The starting design is an antibody Fv that sits against a largely helical face of the CRISPR-associated endonuclease Cas2.

Target sequence: MSFIIIFDIPRNLSLVALRVNRTLKRIGANKIQHSAWRCKDLNALISIANFIKQHGGKASILEEKFVF

Starting design: VH: QITLKESGPTLVKPTQTLTLTCTFSGFSLSLGLIELSWIRQPPGKALEWLALIYNTNIKLNNPSLKSRLTVTKDTSKNQVVLTMTNMDPVDTATYYCARGTMEPEFEYWGQGTLVTVSS VL: DIQMTQSPSSLSTSVGDRVTITCRASQGIDKSLAWYQQKPGKAPKLLIYEASTLASGVASRFSGSGSGTDFTFTISSLQPEDVATYFCQQDDTKTTTFGQGTKLEIK

Predicted complex (target, then binder):
């Protein structure tokens, strides 16, 4: 089962974006598009989402499910 | 009050397997995204990152040593364990464990343990 | 794999002097660079992360700057307790690498 994190990090928080991007690469997440990544590790994504929110960004985690 | 401490043998013979334990206190592996790394330093030389384990069980090894390294954790004992196979005299170094988070990396270090690999 | 090159390899100067150490990355790392202090027989101590952010409890005489490939670490007024080896670290990719270090001594 895979999850998708989507996020919005304000441009003035470029260091937050850099840290988030590096961490997503390290946990083996796959980039779908800018600010949207797929990962099987929900707990890691929750931790990243909380980090983004704590610094003034927005984040959501979606469950990926094939409709058909 | 965050502490980390490395323990294990200080003398290992060539070809033997090294097992080092990092025991930590003052934080929980059940909270946040926490990174525990093993880093070594040969006498008089640069630090070399060996491996990390996240509190979520994701692991990364230094590619140059990948097949020799295994990292595991025991959350109930507040321990992270490094196993390194086929030790050689060039692996003589001080071995550290260190804790990082998403913001500062390697803010907290153990005191280190010198491991000598000699016949 | 990103290589970090420090300069100078050693430095001898006087108390009160301004100290400058540089670090160059083999490829762009944005601001993903940290500076550490290490005294003999001790573990490294984090001074600066993200190129310029001072770590908690670190004296304000320490500072860092740079982005991309070229980074600078500065001690504005050298104190006797600052005798140590200083080194940089990049963490822009899956792996992390450290500079060889700069040994700082007092004349």
């Amino acid at each position: 089962m895979s999850f998708i994190i989507i996020f919005d990090i304000p441009r003035n928080l470029s260091l937050v974006a850099l840290r988030v991007n590096r961490t997503l690469k390290r946990i083996g997440a796959n980039k779908i598009q800018h600010s949207a990544w797929r990962c099987k590790d929900l707990n890691a994504l929750i931790s990243i989402a909380n980090f983004i929110k704590q610094h003034g960004g927005k984040a959501s985690i979606l469950e990926e499910k094939f409709v058909f | 009050q965050i502490t980390l401490k490395e323990s294990g043998p200080t003398l290992v013979k060539p070809t033997q397997t090294l097992t080092l334990t990092c025991t930590f206190s003052g934080f929980s592996l059940s909270l946040g995204l926490i990174e525990l790394s093993w880093i070594r330093q040969p006498p008089g030389k640069a630090l070399e990152w060996l491996a990390l384990i996240y509190n979520t069980n994701i692991k990364l090894n230094n590619p140059s040593l990948k097949s020799r390294l295994t990292v595991t954790k025991d959350t109930s004992k507040n321990q992270v364990v490094l196993t390194m196979t086929n030790m050689d005299p060039v692996d003589t170094a001080t071995y550290y464990c260190a804790r990082g988070t998403m913001e500062p990396e390697f803010e907290y270090w153990g005191q280190g343990t010198l491991v000598t690999v000699s016949s | 794999d990103i290589q970090m090159t420090q300069s100078p390899s050693s430095l001898s100067t006087s108390v009160g002097d301004r100290v400058t150490i540089t670090c160059r990355a083999s490829q762009g790392i944005d601001k993903s660079l940290a500076w550490y202090q290490q005294k003999p027989g001790k573990a490294p101590k984090l001074l600066i992360y993200e190129a310029s952010t001072l770590a908690s409890g670190v004296a304000s005489r320490f500072s860092g700057s740079g982005s991309g490939t070229d980074f600078t670490f500065t001690i504005s007024s050298l104190q006797p307790e600052d005798v140590a080896t200083y080194f940089c670290q990049q963490d822009d990719t899956k792996t992390t690498t450290f500079g060889q270090g700069t040994k700082l001594e007092i004349k």

All structures and effects described here come from a model's predictions, not measurements, and real binding may differ. Numbering runs sequentially along each chain. Binder residues are marked heavy or light, and unmarked residues belong to the target.

In CDR-H3, heavy M102 lies among R19, V20, T23, I48 and F51 of the target. In CDR-H2, heavy Y54, heavy I58 and heavy L60 cover R26 and I27, while heavy T56 hydrogen-bonds to D41. Acidic side chains from both chains form salt bridges with R19, R22 and R26, and the light chain also rests against L15 and L18. This design is the first baseline, and a substitution is carried forward only when its variant becomes the new baseline.

Problem: Light K31, in CDR-L1, rests against L15. What does light K31L do?

Solution: Computed binding stays about the same. Leucine might seem a natural partner for another leucine, but it only grazes L15, which the longer lysine reaches more fully.

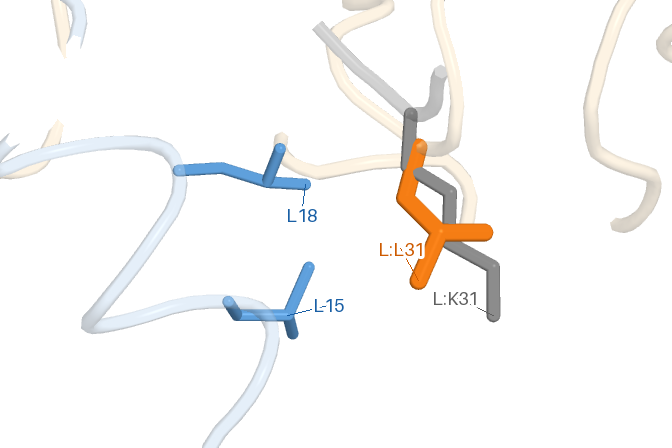
Light K31L beside target L15 and L18, with the old side chain gray, the new one orange and target residues blue. Throughout, dashed lines are the polar contacts of just the one model drawn; the text goes by what most predictions agree on, which may be fewer bonds.

Problem: How does heavy N57D, which adds a negative charge to CDR-H2, fare?

Solution: Predicted binding is essentially unchanged. Neither asparagine nor aspartate keeps a contact with the target, so the charge appears to have no partner.

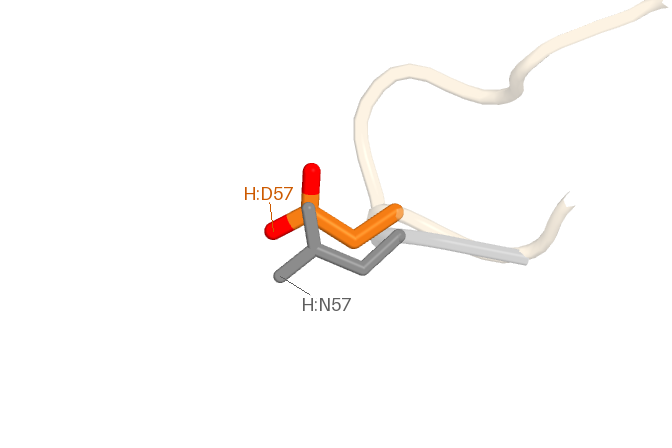
Heavy N57D, with no target residue near enough to show.

Problem: What follows from light T93Q, a longer polar side chain in CDR-L3?

Solution: The variant is expected to bind about as well as the baseline. Despite its reach, glutamine only brushes R22 and R26, just as threonine does.

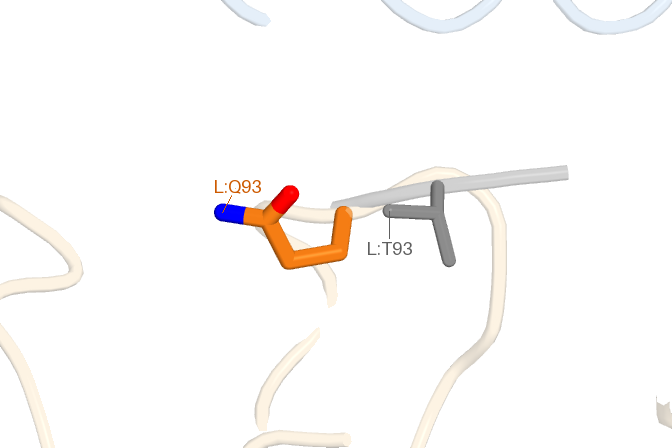
Light T93Q, with no target residue within drawing range.

Problem: Light K94D reverses a charge in CDR-L3, near R26. What is the effect?

Solution: It is predicted to impair binding. The backbone of light K94 hydrogen-bonds to R26, whereas the aspartate makes only marginal contact. Placing an acid near an arginine does not guarantee a salt bridge.

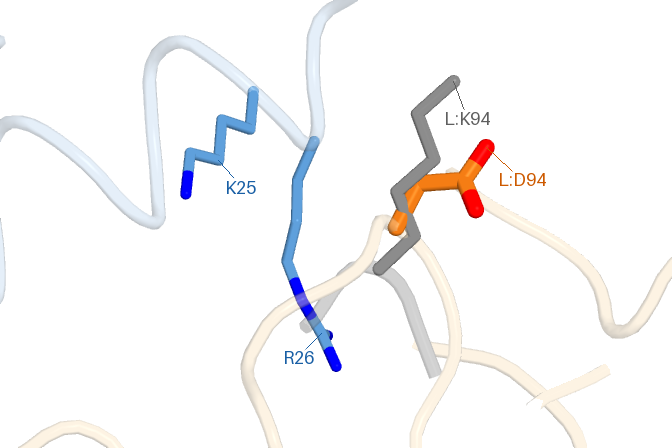
Light K94D beside target K25 and R26.

Problem: Heavy L60 lies against R26. How does heavy L60N compare?

Solution: Computed binding goes up sharply, and this variant becomes the baseline. Asparagine hydrogen-bonds to the backbone of R26, which a leucine side chain cannot do, so a small polar group probably suits this spot better. The surrounding network also rearranges. Light D91 gains packing and a backbone hydrogen bond with R26, and light D30 pairs with K25, while salt bridges from heavy E105 to R26 and from light D91 to R19 are lost.

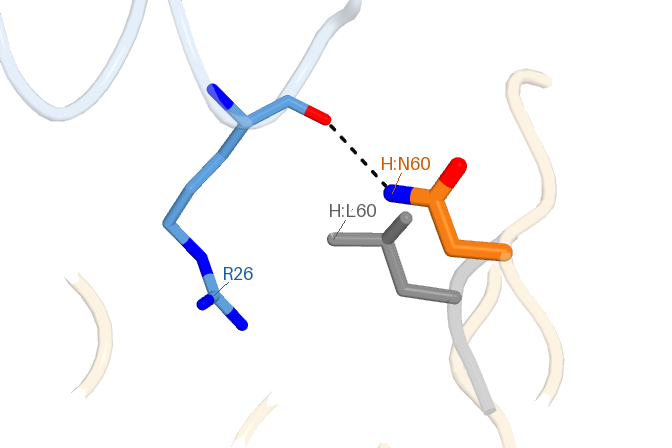
Heavy L60N beside target R26.

Problem: What happens with heavy M102Q, which puts an amide of similar length in place of the CDR-H3 methionine?

Solution: The variant is expected to be a weaker binder. Methionine nestles against V20, T23, I48 and F51, and its backbone hydrogen-bonds to R19. Glutamine gives up all of this and merely skims L15 as the binder shifts position. A polar amide is probably a poor match for this mostly hydrophobic patch.

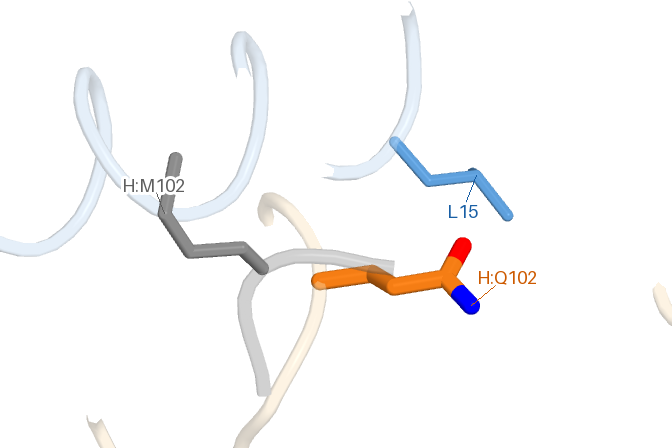
Heavy M102Q with target L15, the old binder overlaid on the new pose.

Problem: What does light T93N, a short amide in CDR-L3, do?

Solution: Computed binding holds level. In the current baseline, light T93 hydrogen-bonds to R26 through its backbone, and asparagine preserves that bond. This may be why the choice of polar side chain matters little here.

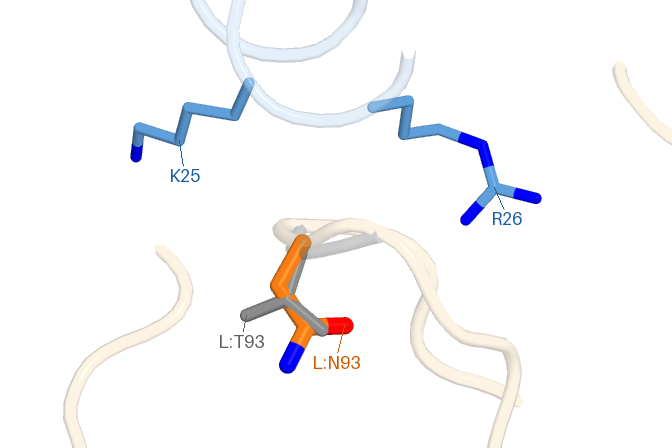
Light T93N beside target K25 and R26.

Problem: Heavy Y54F removes a hydroxyl from an aromatic ring in CDR-H2. What is the result?

Solution: The substitution is predicted to improve binding and joins heavy L60N in the baseline. In the preceding baseline, tyrosine leans only on I27, while phenylalanine lies against both I27 and R26. Heavy T56 also gains packing with D41. The less polar ring may fit better against isoleucine and the hydrocarbon stretch of arginine.

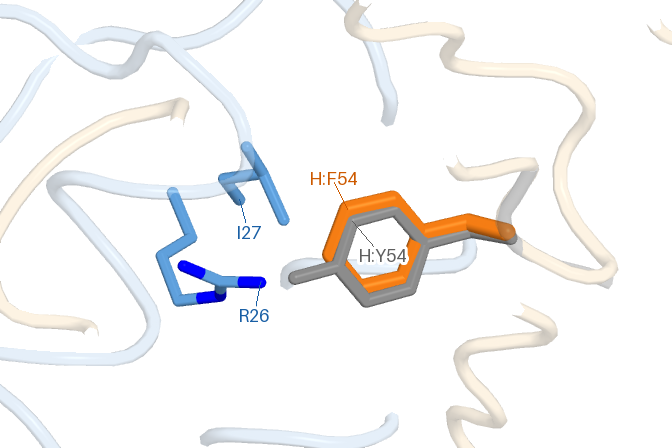
Heavy Y54F beside target R26 and I27.

Problem: How does heavy T56Y, which brings another aromatic ring into CDR-H2, fare?

Solution: Computed binding goes down steeply. Threonine hydrogen-bonds to D41 and fits against D41, N43 and A44. Tyrosine holds no lasting contact, the binder shifts, and heavy G32, heavy L33 and heavy I58 lose contacts with S47, A44 and D41, respectively. Both side chains carry a hydroxyl, but the ring is probably too bulky to put it in the same place.

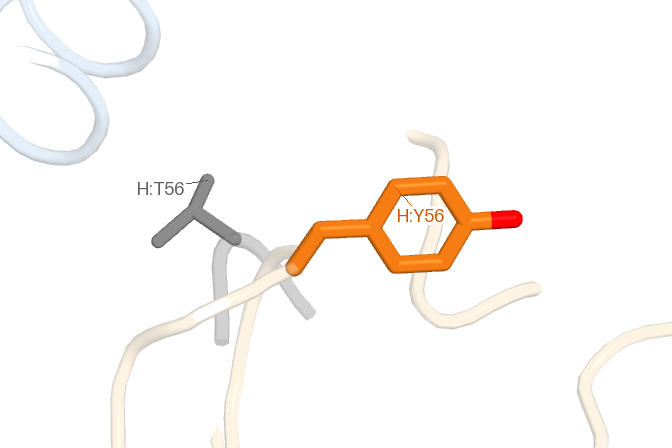
Heavy T56Y, with the old binder overlaid on the new pose and no target residue near enough to show.

Problem: Light D92, in CDR-L3, sits beside K25. What does light D92Y do?

Solution: It is predicted to diminish binding. A salt bridge with K25 gives way to a hydrogen bond, and neighboring light D91 loses its packing and backbone hydrogen bond with R26. Neutral tyrosine seems an inadequate replacement for a carboxylate facing lysine.

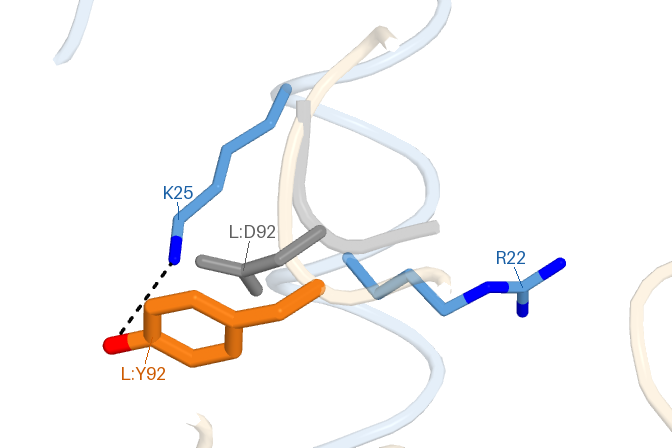
Light D92Y beside target R22 and K25.

Problem: Heavy F106D trades a CDR-H3 aromatic ring for a small acid. How does the variant compare?

Solution: It is expected to be a stronger binder and becomes the baseline. Neither residue makes sustained contact with the target. Elsewhere, R19 gains a salt bridge with light D91 and loses one with light E50. An indirect effect on loop shape or attraction to the basic target face is possible, but the contacts do not clearly explain the gain.

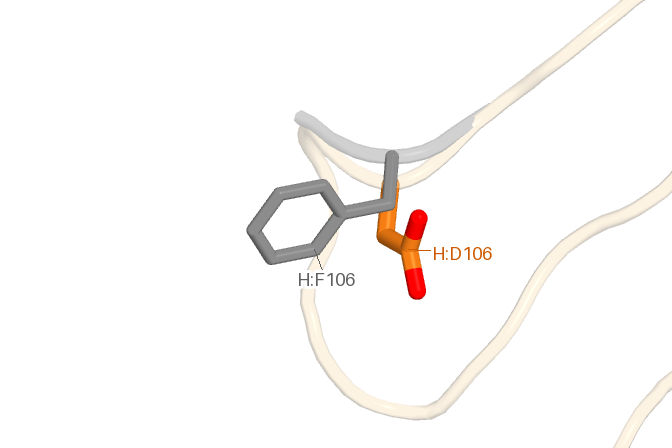
Heavy F106D, with no target residue within drawing range.

Problem: What does light K94D do on the present baseline?

Solution: Computed binding goes down again. This time both lysine and aspartate only graze the target, so the hydrogen bond lost earlier at this position cannot be the whole explanation. Heavy T101 and heavy M102 lose their backbone hydrogen bonds to R19, which instead pairs with heavy E103 and light E50. The cost may come from this wider rearrangement.

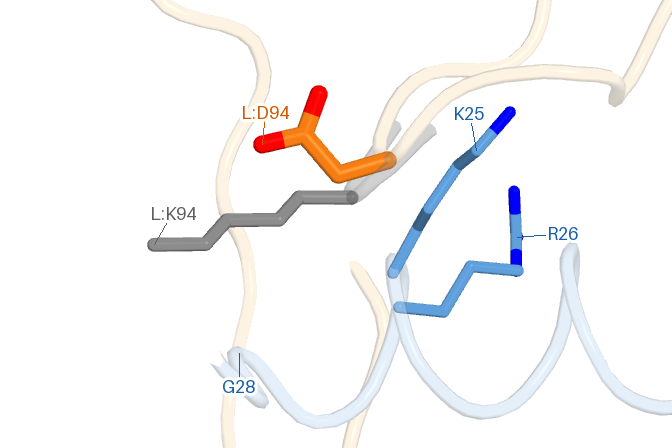
Light K94D beside target K25, R26 and G28.

Problem: What is the effect of heavy M102F, an aromatic replacement for methionine?

Solution: A weaker binder is expected. Phenylalanine keeps the backbone hydrogen bond to R19 and contacts with T23, I48 and F51, and adds S47, but no longer nestles against R19 or V20. Heavy E103 also loses its hydrogen bond to H55. A rigid ring may follow this surface less well than a flexible chain.

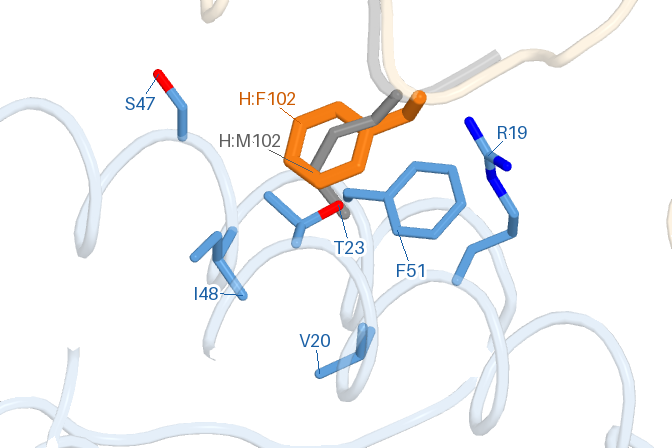
Heavy M102F among target R19, V20, T23, S47, I48 and F51.

Problem: Light T53, in CDR-L2, lies near L15. How does light T53F fare?

Solution: There is little change in predicted binding. Phenylalanine makes fuller contact with L15, and light D30 gains polar contacts with N21 and K25. However, light D30 leaves L18, and R19 loses its packing with heavy M102 and its salt bridge with light D91. The gains and losses may cancel.

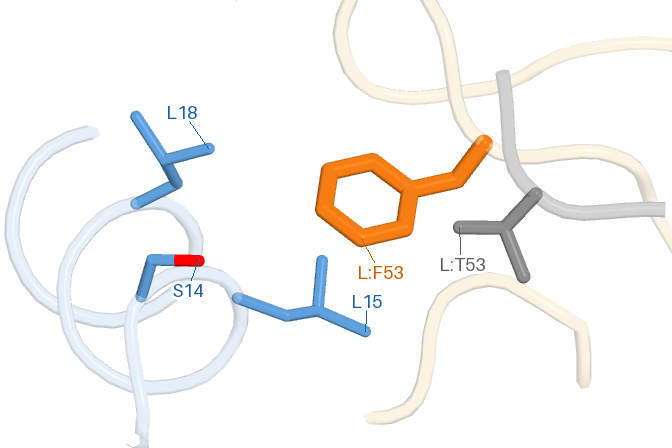
Light T53F beside target S14, L15 and L18.

Problem: What follows from light D92T, a small neutral replacement for aspartate?

Solution: The substitution is predicted to impair binding. Threonine loses the salt bridge with K25 and makes only glancing contact with it and R22. Since both a small and a large neutral residue fall short, the negative charge is probably what matters.

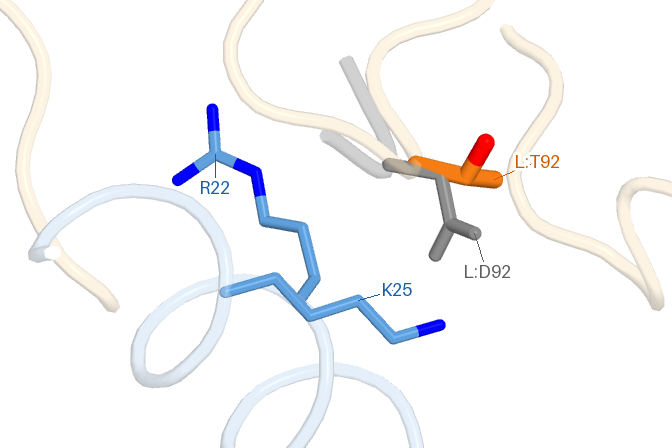
Light D92T beside target R22 and K25.

Problem: Heavy M102W introduces the largest aromatic side chain. What happens?

Solution: It is predicted to diminish binding greatly. Tryptophan touches the same target residues as methionine and keeps the backbone hydrogen bond, while R19 switches its salt bridge from light D91 to light E50. These contacts do not account for so large a drop, though strain from fitting the bulky ring is plausible.

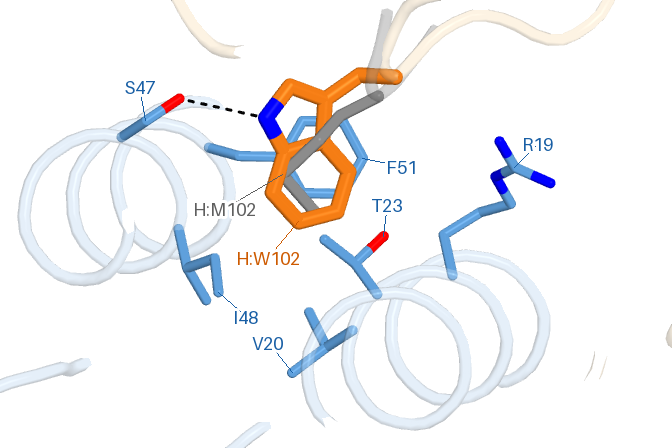
Heavy M102W among target R19, V20, T23, S47, I48 and F51.

Problem: How does heavy M102L, with its branched aliphatic side chain, compare?

Solution: Expected binding is on a par with the baseline. Leucine retains the backbone hydrogen bond and contacts with T23, I48 and F51, trading packing against R19 and V20 for S47. Phenylalanine has the same partners yet fares worse, which suggests that size and shape matter more than which residues are touched.

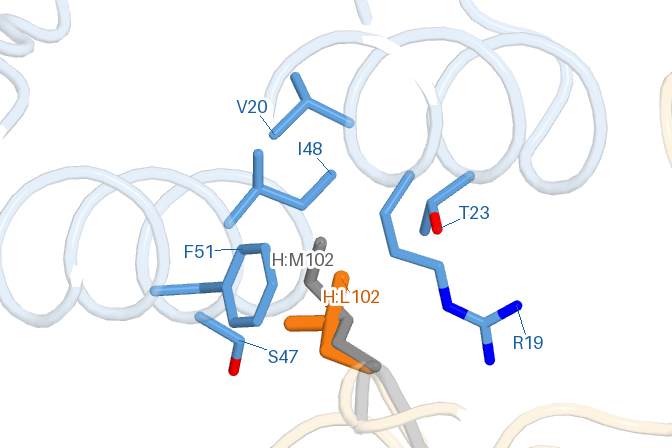
Heavy M102L among target R19, V20, T23, S47, I48 and F51.

Problem: Light D30E lengthens an acidic side chain in CDR-L1. What is the result?

Solution: Computed binding scarcely moves. Glutamate stays against L18 and reaches K25 to form a salt bridge, while light K31 loses contact with L18. The bridge may add little because light D92 already pairs with K25.

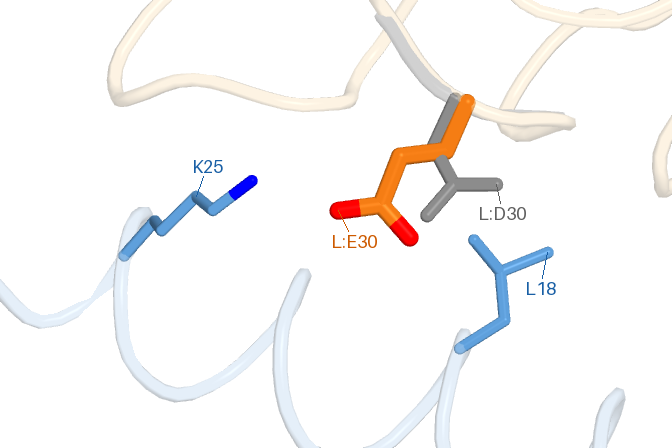
Light D30E beside target L18 and K25.

The best design overall carries heavy Y54F/L60N/F106D with an unchanged light chain. It is expected to be a much stronger binder than the starting design, and its interface is modelled with confidence.

Final design: VH: QITLKESGPTLVKPTQTLTLTCTFSGFSLSLGLIELSWIRQPPGKALEWLALIFNTNIKNNNPSLKSRLTVTKDTSKNQVVLTMTNMDPVDTATYYCARGTMEPEDEYWGQGTLVTVSS VL: DIQMTQSPSSLSTSVGDRVTITCRASQGIDKSLAWYQQKPGKAPKLLIYEASTLASGVASRFSGSGSGTDFTFTISSLQPEDVATYFCQQDDTKTTTFGQGTKLEIK

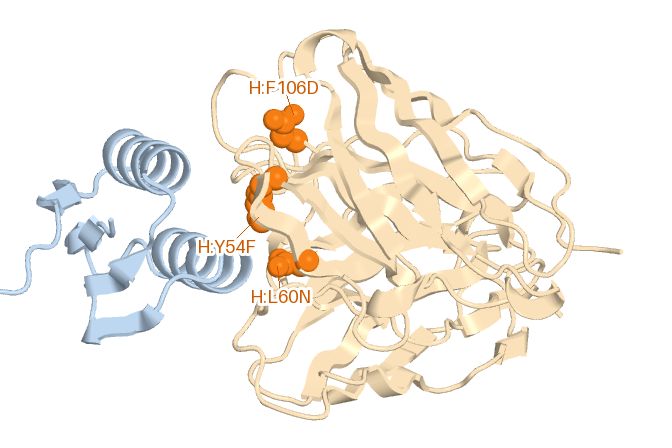
The whole final complex, with the target pale blue, the binder pale orange and side chains that differ from the start as orange spheres.

Against this target, the predictions favor closely fitted hydrophobic contacts beside a polar network. The patch formed by V20, T23, I48 and F51 suits a medium-sized, nonaromatic hydrophobic residue at heavy 102, either methionine or leucine. In CDR-H2, they favor phenylalanine at heavy 54 against R26 and I27, a compact threonine at heavy 56 bonding to D41, and asparagine at heavy 60 bonding to the R26 backbone. The basic residues R19, R22, K25 and R26 are met by acids at heavy 35, light 91 and light 92, although only the last of these is tested by substitution. Aspartate is also preferred to phenylalanine at heavy 106, apparently for indirect reasons.

The predictions argue against glutamine or aromatic rings at heavy 102, a bulky ring at heavy 56, loss of the charge at light 92, and aspartate at light 94. Light 30, light 31, light 53, light 93 and heavy 57 tolerate the substitutions tried, but gain no computed binding from them.